# Side-chain changes in a minibinder against a DUF1499 protein

The site on this DUF1499 domain-containing protein from Gammaproteobacteria consists almost entirely of loops rich in leucine and aromatic residues. A binder has to cover these greasy side chains while accommodating the polar backbone between them.

Target sequence: MPLLKLAGPRPKSLGVDDGQLARCPRAPKCVSSQATSRRHAIAPLPMRGSVQASMQRLVDLLLEWPEAELITEQPGYLHAEFTTSLLGFVDDVEFAPAPNENVIHVRSCSRLGYSDLGTNRSRVESIRDAYINTD

Starting binder, 93 residues: PPNLSEEELKAEIERLSRAILREIESFPDEDAGIPLTRRRRDGVVITRFYTKRELRHYAAIILANFAHPDYAPYLRPYYDLLRALYRAIRRRR

Here is the predicted structure of the unmutated complex.
């Protein structure tokens, strides 16, 4: 059996409601651009063109990202599962545009355990760097 | 061993993870590593290379999380993997 199935079912808390992504759990295994605590806070992604163009850049980037599988693609919401091939852990990465703030909000959260040892923060920063450099 | 209890699996996972963290310190750099050959259920033999950086990361993640109740169904697979990795690291010497 592939290790991918070690993560269990997709959390029901995923999604966006009136521009708000789910809150991070208390454990240090989640980052969110809508969180205020140091443990969980991370910068959002900047808009690059219109909302539609910015989200399309992100979709195109995620479709080429080796660990990523795009699960939900909607005008106001993206969800990708990031899975390691070795341990089969799944992190859920979500994006929601906030046109009034001229940003794309992001949340990256591990499904299991107490701590991701900084993995979700590092992943979002890698995505940001790649996204900023798209043509 | 097929008959380890949950408590015994946790103890072995902790022991092997800490042992791996100790042993990899002798690797010359972060990209140095070991090959591990495994046989899948379908009979396919796969060899994967594990760097010092990856081994440190994986052992650390397991140590931070192995006692969490979410991990109970996964203790045996993690034990088997850690045991195989530790043996491969020892053979490198």
């Amino acid at each position: 059996m592939p290790l991918l199935k070690l993560a269990g079912p997709r959390p029901k808390s995923l999604g966006v409601d009136d521009g708000q992504l789910a809150r991070c759990p208390r454990a240090p295994k989640c980052v969110s651009s809508q969180a205020t605590s140091r443990r969980h806070a991370i910068a959002p992604l900047p808009m690059r063109g219109s909302v539609q163009a910015s989200m399309q850049r992100l979709v195109d980037l995620l479709l080429e990202w080796p660990e990523a599988e795009l699960i939900t693609e909607q005008p106001g919401y993206l969800h990708a599962e990031f899975t390691t091939s070795l341990l089969g852990f799944v992190d859920d990465v979500e994006f929601a545009p906030a046109p009034n703030e001229n940003v794309i909000h992001v949340r990256s959260c591990s499904r299991l355990g107490y701590s991701d040892l900084g993995t979700n923060r590092s992943r979002v920063e890698s995505i940001r760097d790649a996204y900023i450099n798209t043509d | 061993p097929p008959n380890l209890s949950e408590e015994e699996l946790k103890a072995e996972i902790e022991r092997l993870s800490r042992a791996i963290l100790r042993e990899i310190e002798s690797f010359p750099d972060e990209d140095a590593g070991i090959p591990l050959t495994r046989r899948r259920r379908d009979g396919v033999v796969i060899t994967r290379f594990y760097t010092k950086r990856e081994l440190r990361h994986y052992a650390a993640i397991i140590l931070a999380n192995f006692a969490h109740p979410d991990y109970a169904p996964y203790l045996r697979p993690y034990y088997d993997l850690l045991r195989a990795l530790y043996r491969a690291i020892r053979r490198r010497r």

All structures and outcomes here are computed, and none is confirmed by experiment. Each round is compared with the parent sequence, meaning the best design so far. Residues belong to the binder unless assigned to the target.

## Round 1: Arg41 to His

Predicted affinity is essentially unchanged, and Arg41 stays. Neither side chain at this loop position makes steady contact with the target. Elsewhere, Arg48 loses its hydrogen bond to target Ser85 and Tyr78 leaves target Leu87, at no evident cost.

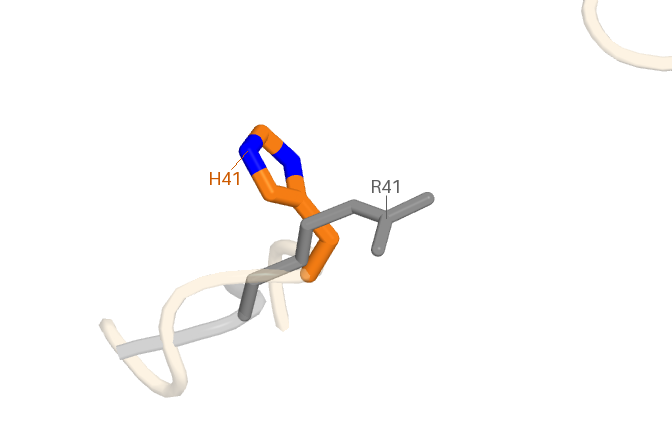
Arg41 to His, with the old binder laid onto the new pose, the old side chain gray and the new orange; target residues, otherwise blue, are too distant to appear. In every panel, a dashed line is a polar contact in that particular model; the discussion ignores those that don't recur across predictions.

## Round 2: Asp70 to Trp

This change is expected to hurt and is dropped. Asp70, in helix 3, rests against target Leu112. The variant cannot be placed reliably on the target, so poor room for the bulky indole is only a possible cause.

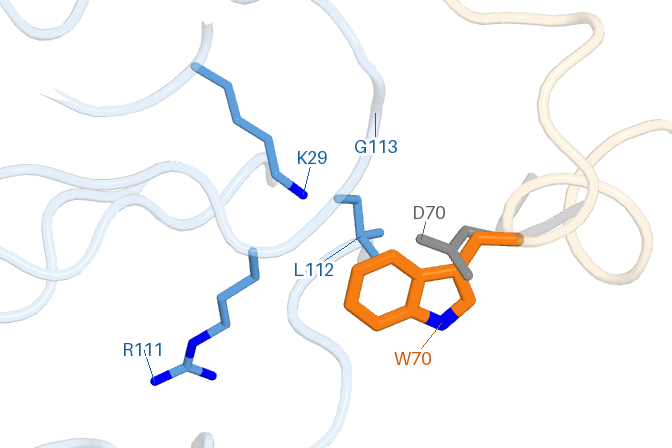
Asp70 to Trp, with target Lys29, Arg111, Leu112 and Gly113.

## Round 3: Tyr74 to Asn

Predicted affinity falls, so Tyr74 remains. From helix 3, tyrosine both lies against target Leu6 and hydrogen-bonds to its backbone. Asparagine is probably too short to do both, although the variant's pose is uncertain.

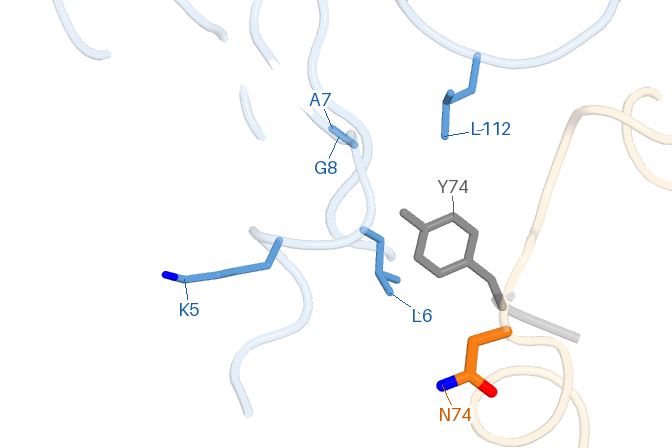
Tyr74 to Asn, laid onto the parent's pose, with target Lys5 through Gly8 and Leu112.

## Round 4: His68 to Ile

Isoleucine is predicted to weaken binding and is not kept. His68 sits in a loop against target Gly113 and Tyr114. A flat ring may suit that surface better than a branched chain, but the variant has no dependable pose to confirm this.

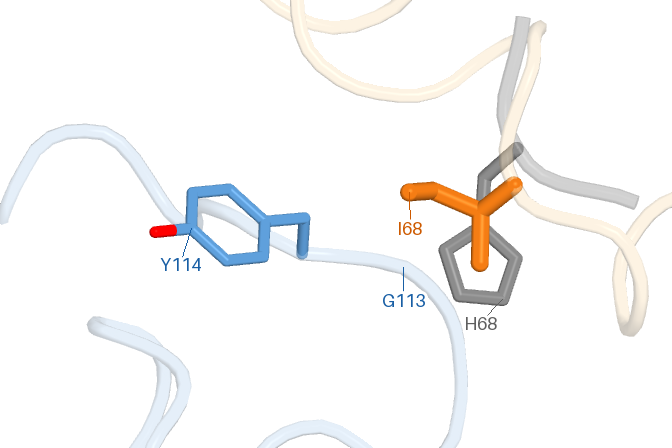
His68 to Ile, beside target Gly113 and Tyr114.

## Round 5: Ala67 to Trp

Modelled binding stays level, leaving the parent sequence in place. Loop residue Ala67 only grazes target Tyr114, whereas tryptophan settles against it. The added aromatic contact brings no clear benefit.

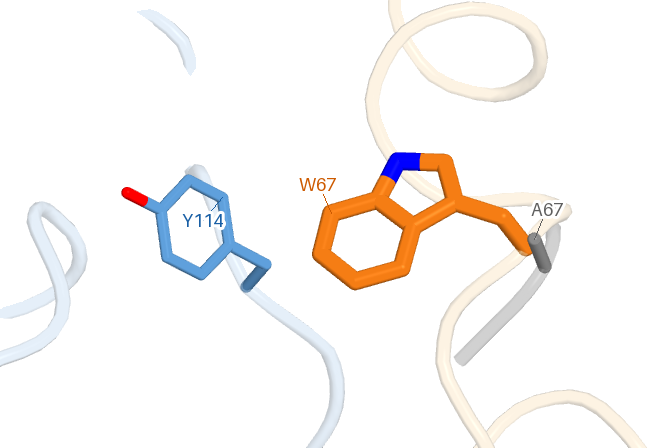
Ala67 to Trp, beside target Tyr114.

## Round 6: His68 to Tyr

The change is expected to be neutral, and His68 is retained. Tyrosine preserves the contacts with target Gly113 and Tyr114, while Tyr74 gains one with target Leu112. Set beside the isoleucine result, this suggests that position 68 prefers a ring.

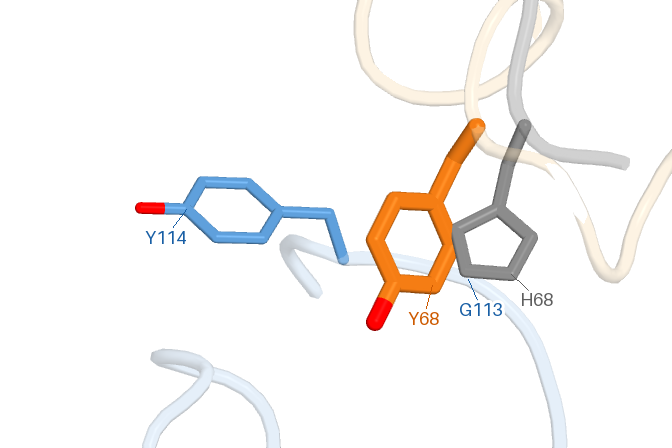
His68 to Tyr, with target Gly113 and Tyr114.

## Round 7: Asn65 to Leu

By the model, this variant is less likely to bind, and it is set aside. Asn65, in helix 2, hydrogen-bonds to the backbone of target Tyr114 and Ser115. Leucine is similar in size but lacks the amide, a plausible cause even though its own placement is unresolved.

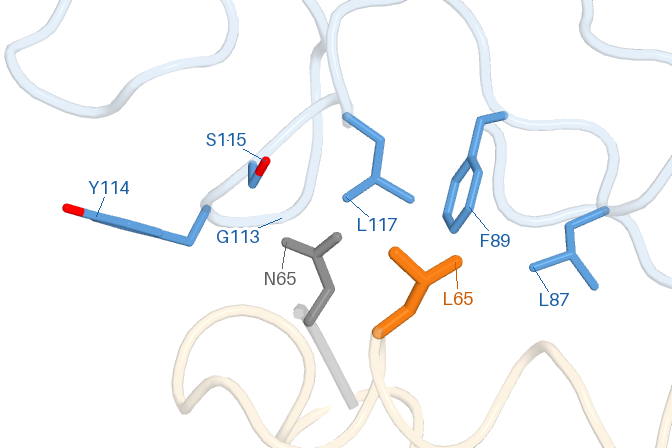
Asn65 to Leu, among target Leu87, Phe89, Gly113, Tyr114, Ser115 and Leu117.

## Round 8: Tyr58 to Ile

Predicted affinity rises, and the variant becomes the parent sequence. Tyr58, in helix 2, touches target Leu86 and Leu87. Isoleucine keeps only the first, which Glu54 and His57 now also reach. A smaller side chain may let the helix settle around that leucine, outweighing the loss of the Arg48 hydrogen bond to target Ser85 and of Tyr78's contacts with target Leu87 and Phe89.

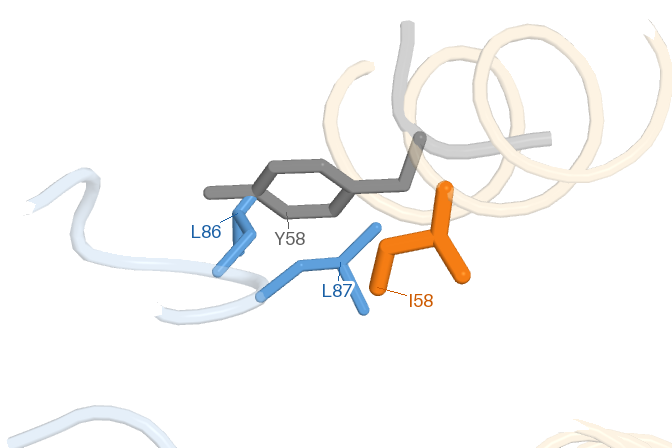
Tyr58 to Ile, beside target Leu86 and Leu87.

## Round 9: Glu54 to Asn and Ile61 to Met

Together these helix 2 changes leave predicted binding about the same, and neither is adopted. Position 54 meets target Leu86 either way. Methionine keeps isoleucine's contacts with target Phe89, Asp116 and Leu117 and adds target Leu87, which Ile58 and Tyr78 also reach. The wider coverage yields no apparent advantage.

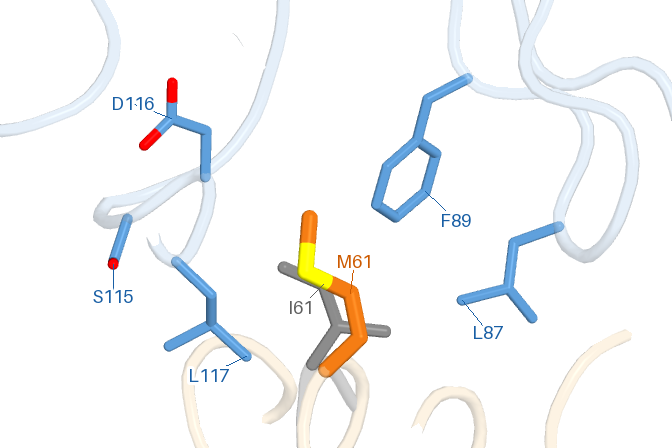
Ile61 to Met, among target Leu87, Phe89, Ser115, Asp116 and Leu117.

## Round 10: Arg38 to His and Tyr50 to Leu

The pair is predicted to improve binding and is carried forward. In strand 1, Arg38 lies against target Leu3, whereas histidine only brushes target Leu3 and Leu4. In strand 2, Leu50 packs against target Leu3, which tyrosine hardly reaches.

Pro77 leaves target Leu4, but Arg40 now contacts target Leu3 and Leu4 and hydrogen-bonds to the backbone of target Pro2. A better fit to the target's N-terminus seems likely, though neither change can be credited alone.

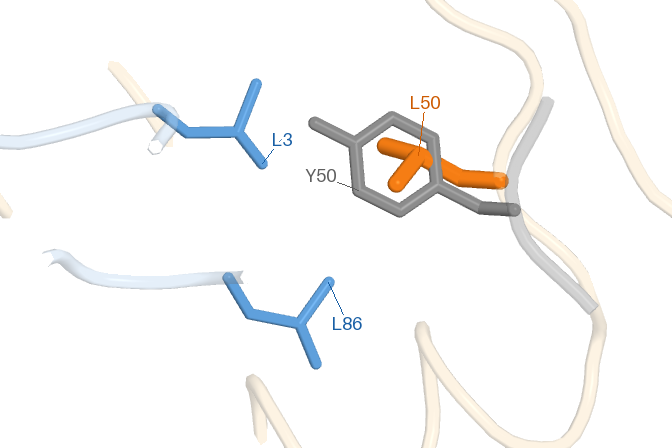
Tyr50 to Leu, with target Leu3 and Leu86.

## Round 11: Tyr71 to Met

Predicted affinity rises sharply, and Met71 joins the parent sequence. Both side chains, projecting from helix 3, contact target Phe89, Leu112 and Gly113, so their partners alone do not explain the gain. Flexible methionine may fit this hydrophobic patch more closely than a rigid ring. Consistent with a closer fit, Arg40 now meets target Lys5, Ile61 meets target Leu87, and Asn65 meets target Gly113.

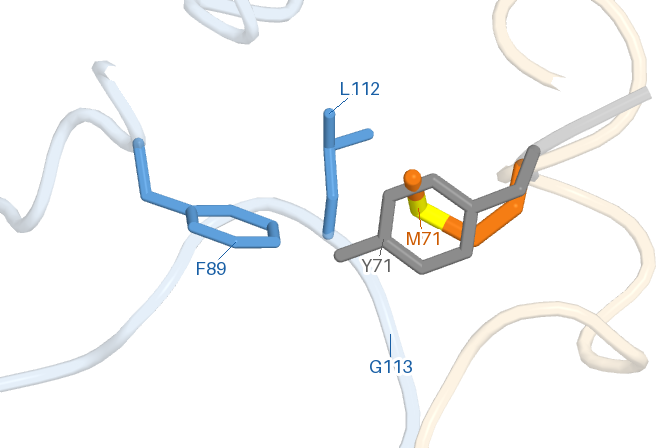
Tyr71 to Met, with target Phe89, Leu112 and Gly113.

## Round 12: Pro69 to Trp

Little effect on binding is predicted, so Pro69 stays. Neither residue at the start of helix 3 engages the target steadily. Arg40 loses contact with target Lys5 without a clear penalty.

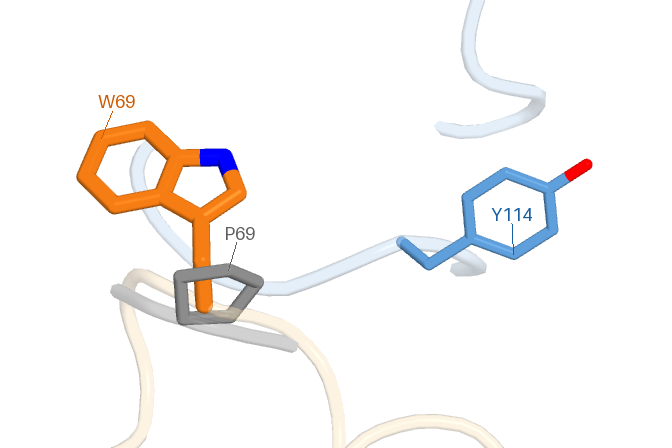
Pro69 to Trp, with target Tyr114.

## Round 13: Ile58 to Val and Pro69 to Tyr

Computed affinity holds steady, and the parent sequence stands. Valine touches target Leu86 and Leu87, as Ile58 now does, while Tyr69 finds no lasting partner. Arg40 slips from target Lys5 and Ile46 from target Leu3. Either compact, branched residue appears adequate at position 58.

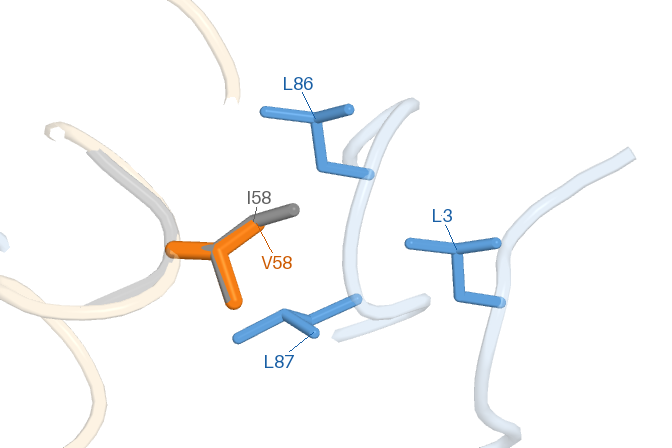
Ile58 to Val, with target Leu3, Leu86 and Leu87.

## Round 14: Ile46 to Trp

Tryptophan is predicted to impair binding and is discarded. Ile46, in strand 2, contacts target Met1 and Leu3, while the indole shifts to target Pro2 and Leu3. Arg40 loses target Leu4 and sits close to the positive charge of target Lys5. The extra bulk may rearrange the target's N-terminus and so introduce repulsion.

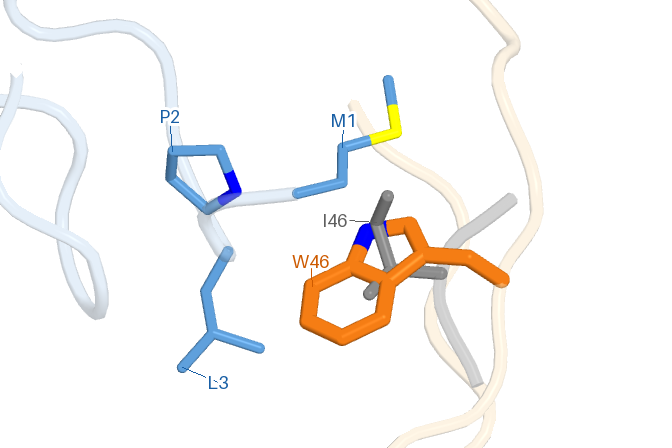
Ile46 to Trp, beside target Met1, Pro2 and Leu3.

## Round 15: Asn65 to Gln

Predicted affinity falls steeply, and Asn65 is kept. Glutamine still touches target Gly113, bonds to the backbone of target Ser115 and even reaches target Phe89, but the bond to the backbone of target Tyr114 disappears. Ile62 also loses target Leu87. With the leucine result, this implies that the site needs an amide at asparagine's exact reach.

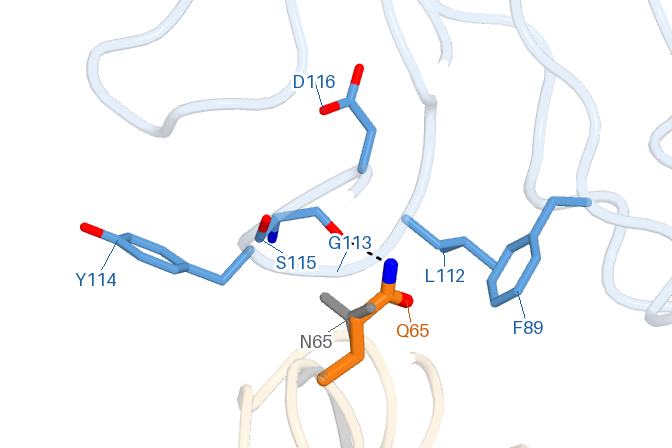
Asn65 to Gln, among target Phe89 and Leu112 through Asp116.

## Round 16: His38 to Phe and His57 to Ile

The variant is about as likely to bind as its parent, by the model, and is not adopted. Phe38 makes firmer contact with target Leu4 than histidine does, and position 57 in helix 2 retains target Leu86. Ile61 trades target Asp116 for target Phe89, and Arg48 leaves target Leu3. These shifts may offset one another.

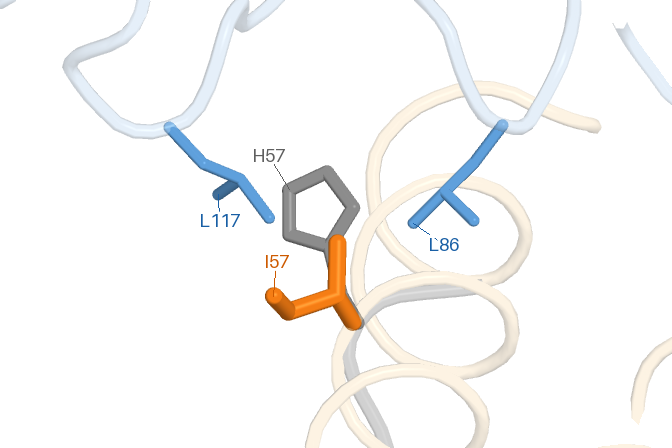
His57 to Ile, with target Leu86 and Leu117.

## Round 17: Arg40 to Phe

The change is predicted to weaken binding, so Arg40 remains. From strand 1, arginine runs along target Leu3, Leu4 and Lys5 and hydrogen-bonds to the backbone of target Pro2. Phenylalanine keeps only target Leu3, which Arg48 loses. A ring apparently cannot replace a long chain with a polar tip.

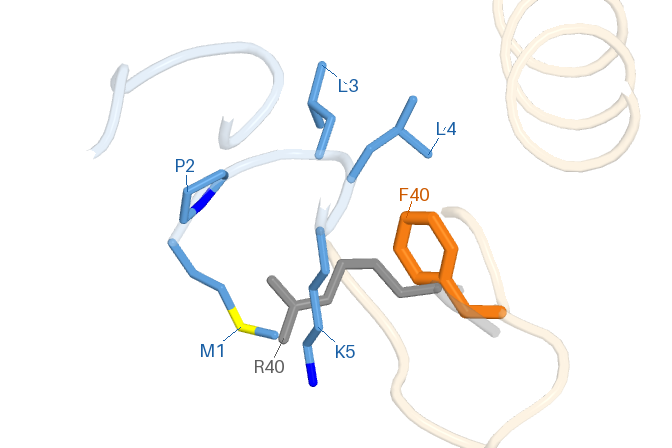
Arg40 to Phe, alongside target Met1 through Lys5.

## Round 18: Asp70 to Ile

Isoleucine is expected to hurt and is rejected. In the parent sequence, Asp70 touches target Leu112 and hydrogen-bonds to the backbone of target Gly113. Isoleucine contacts both but cannot form the bond, while His68 loses target Gly113 and Arg40 loses target Lys5. Since tryptophan also fares worse, a small polar residue seems preferred.

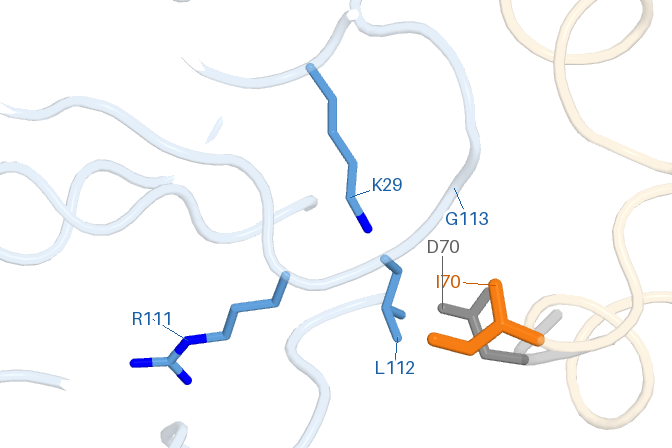
Asp70 to Ile, with target Lys29, Arg111, Leu112 and Gly113.

## The resulting design and what the target favors

The best design is the round 11 variant, which combines Arg38 to His, Tyr50 to Leu, Tyr58 to Ile and Tyr71 to Met. Its interface is modelled with confidence, and it is predicted to bind far better than the starting binder.

Final sequence: PPNLSEEELKAEIERLSRAILREIESFPDEDAGIPLTHRRRDGVVITRFLTKRELRHIAAIILANFAHPDMAPYLRPYYDLLRALYRAIRRRR

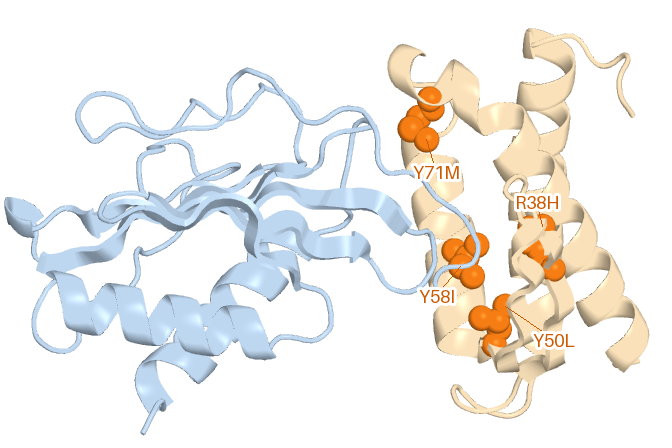
The final complex, with the target pale blue, the binder pale orange and side chains that differ from the start as orange spheres.

The predictions favor moderately sized aliphatic residues against the target's hydrophobic patches. The clearest case is methionine at 71, facing target Phe89 and Leu112. Isoleucine, or probably valine, suits position 58 against target Leu86 and Leu87, with Ile61 alongside. Ile46 and Leu50 cover target Leu3, although Leu50 is tested only together with His38.

Where the target offers its backbone, the predictions favor hydrogen-bonding side chains of suitable length: asparagine at 65 above all, aspartate at 70 and arginine at 40. They also favor a ring at 68, either histidine or tyrosine, and tyrosine at 74 against target Leu6.

By the model, the changes to avoid are hydrophobic replacements at 40, 65 and 70, a longer amide at 65, a bulky indole at 46, and loss of the rings at 68 and 74. Extra aromatic surface at 67 or 69 offers no predicted gain, suggesting that fit and backbone pairing matter more here than added bulk.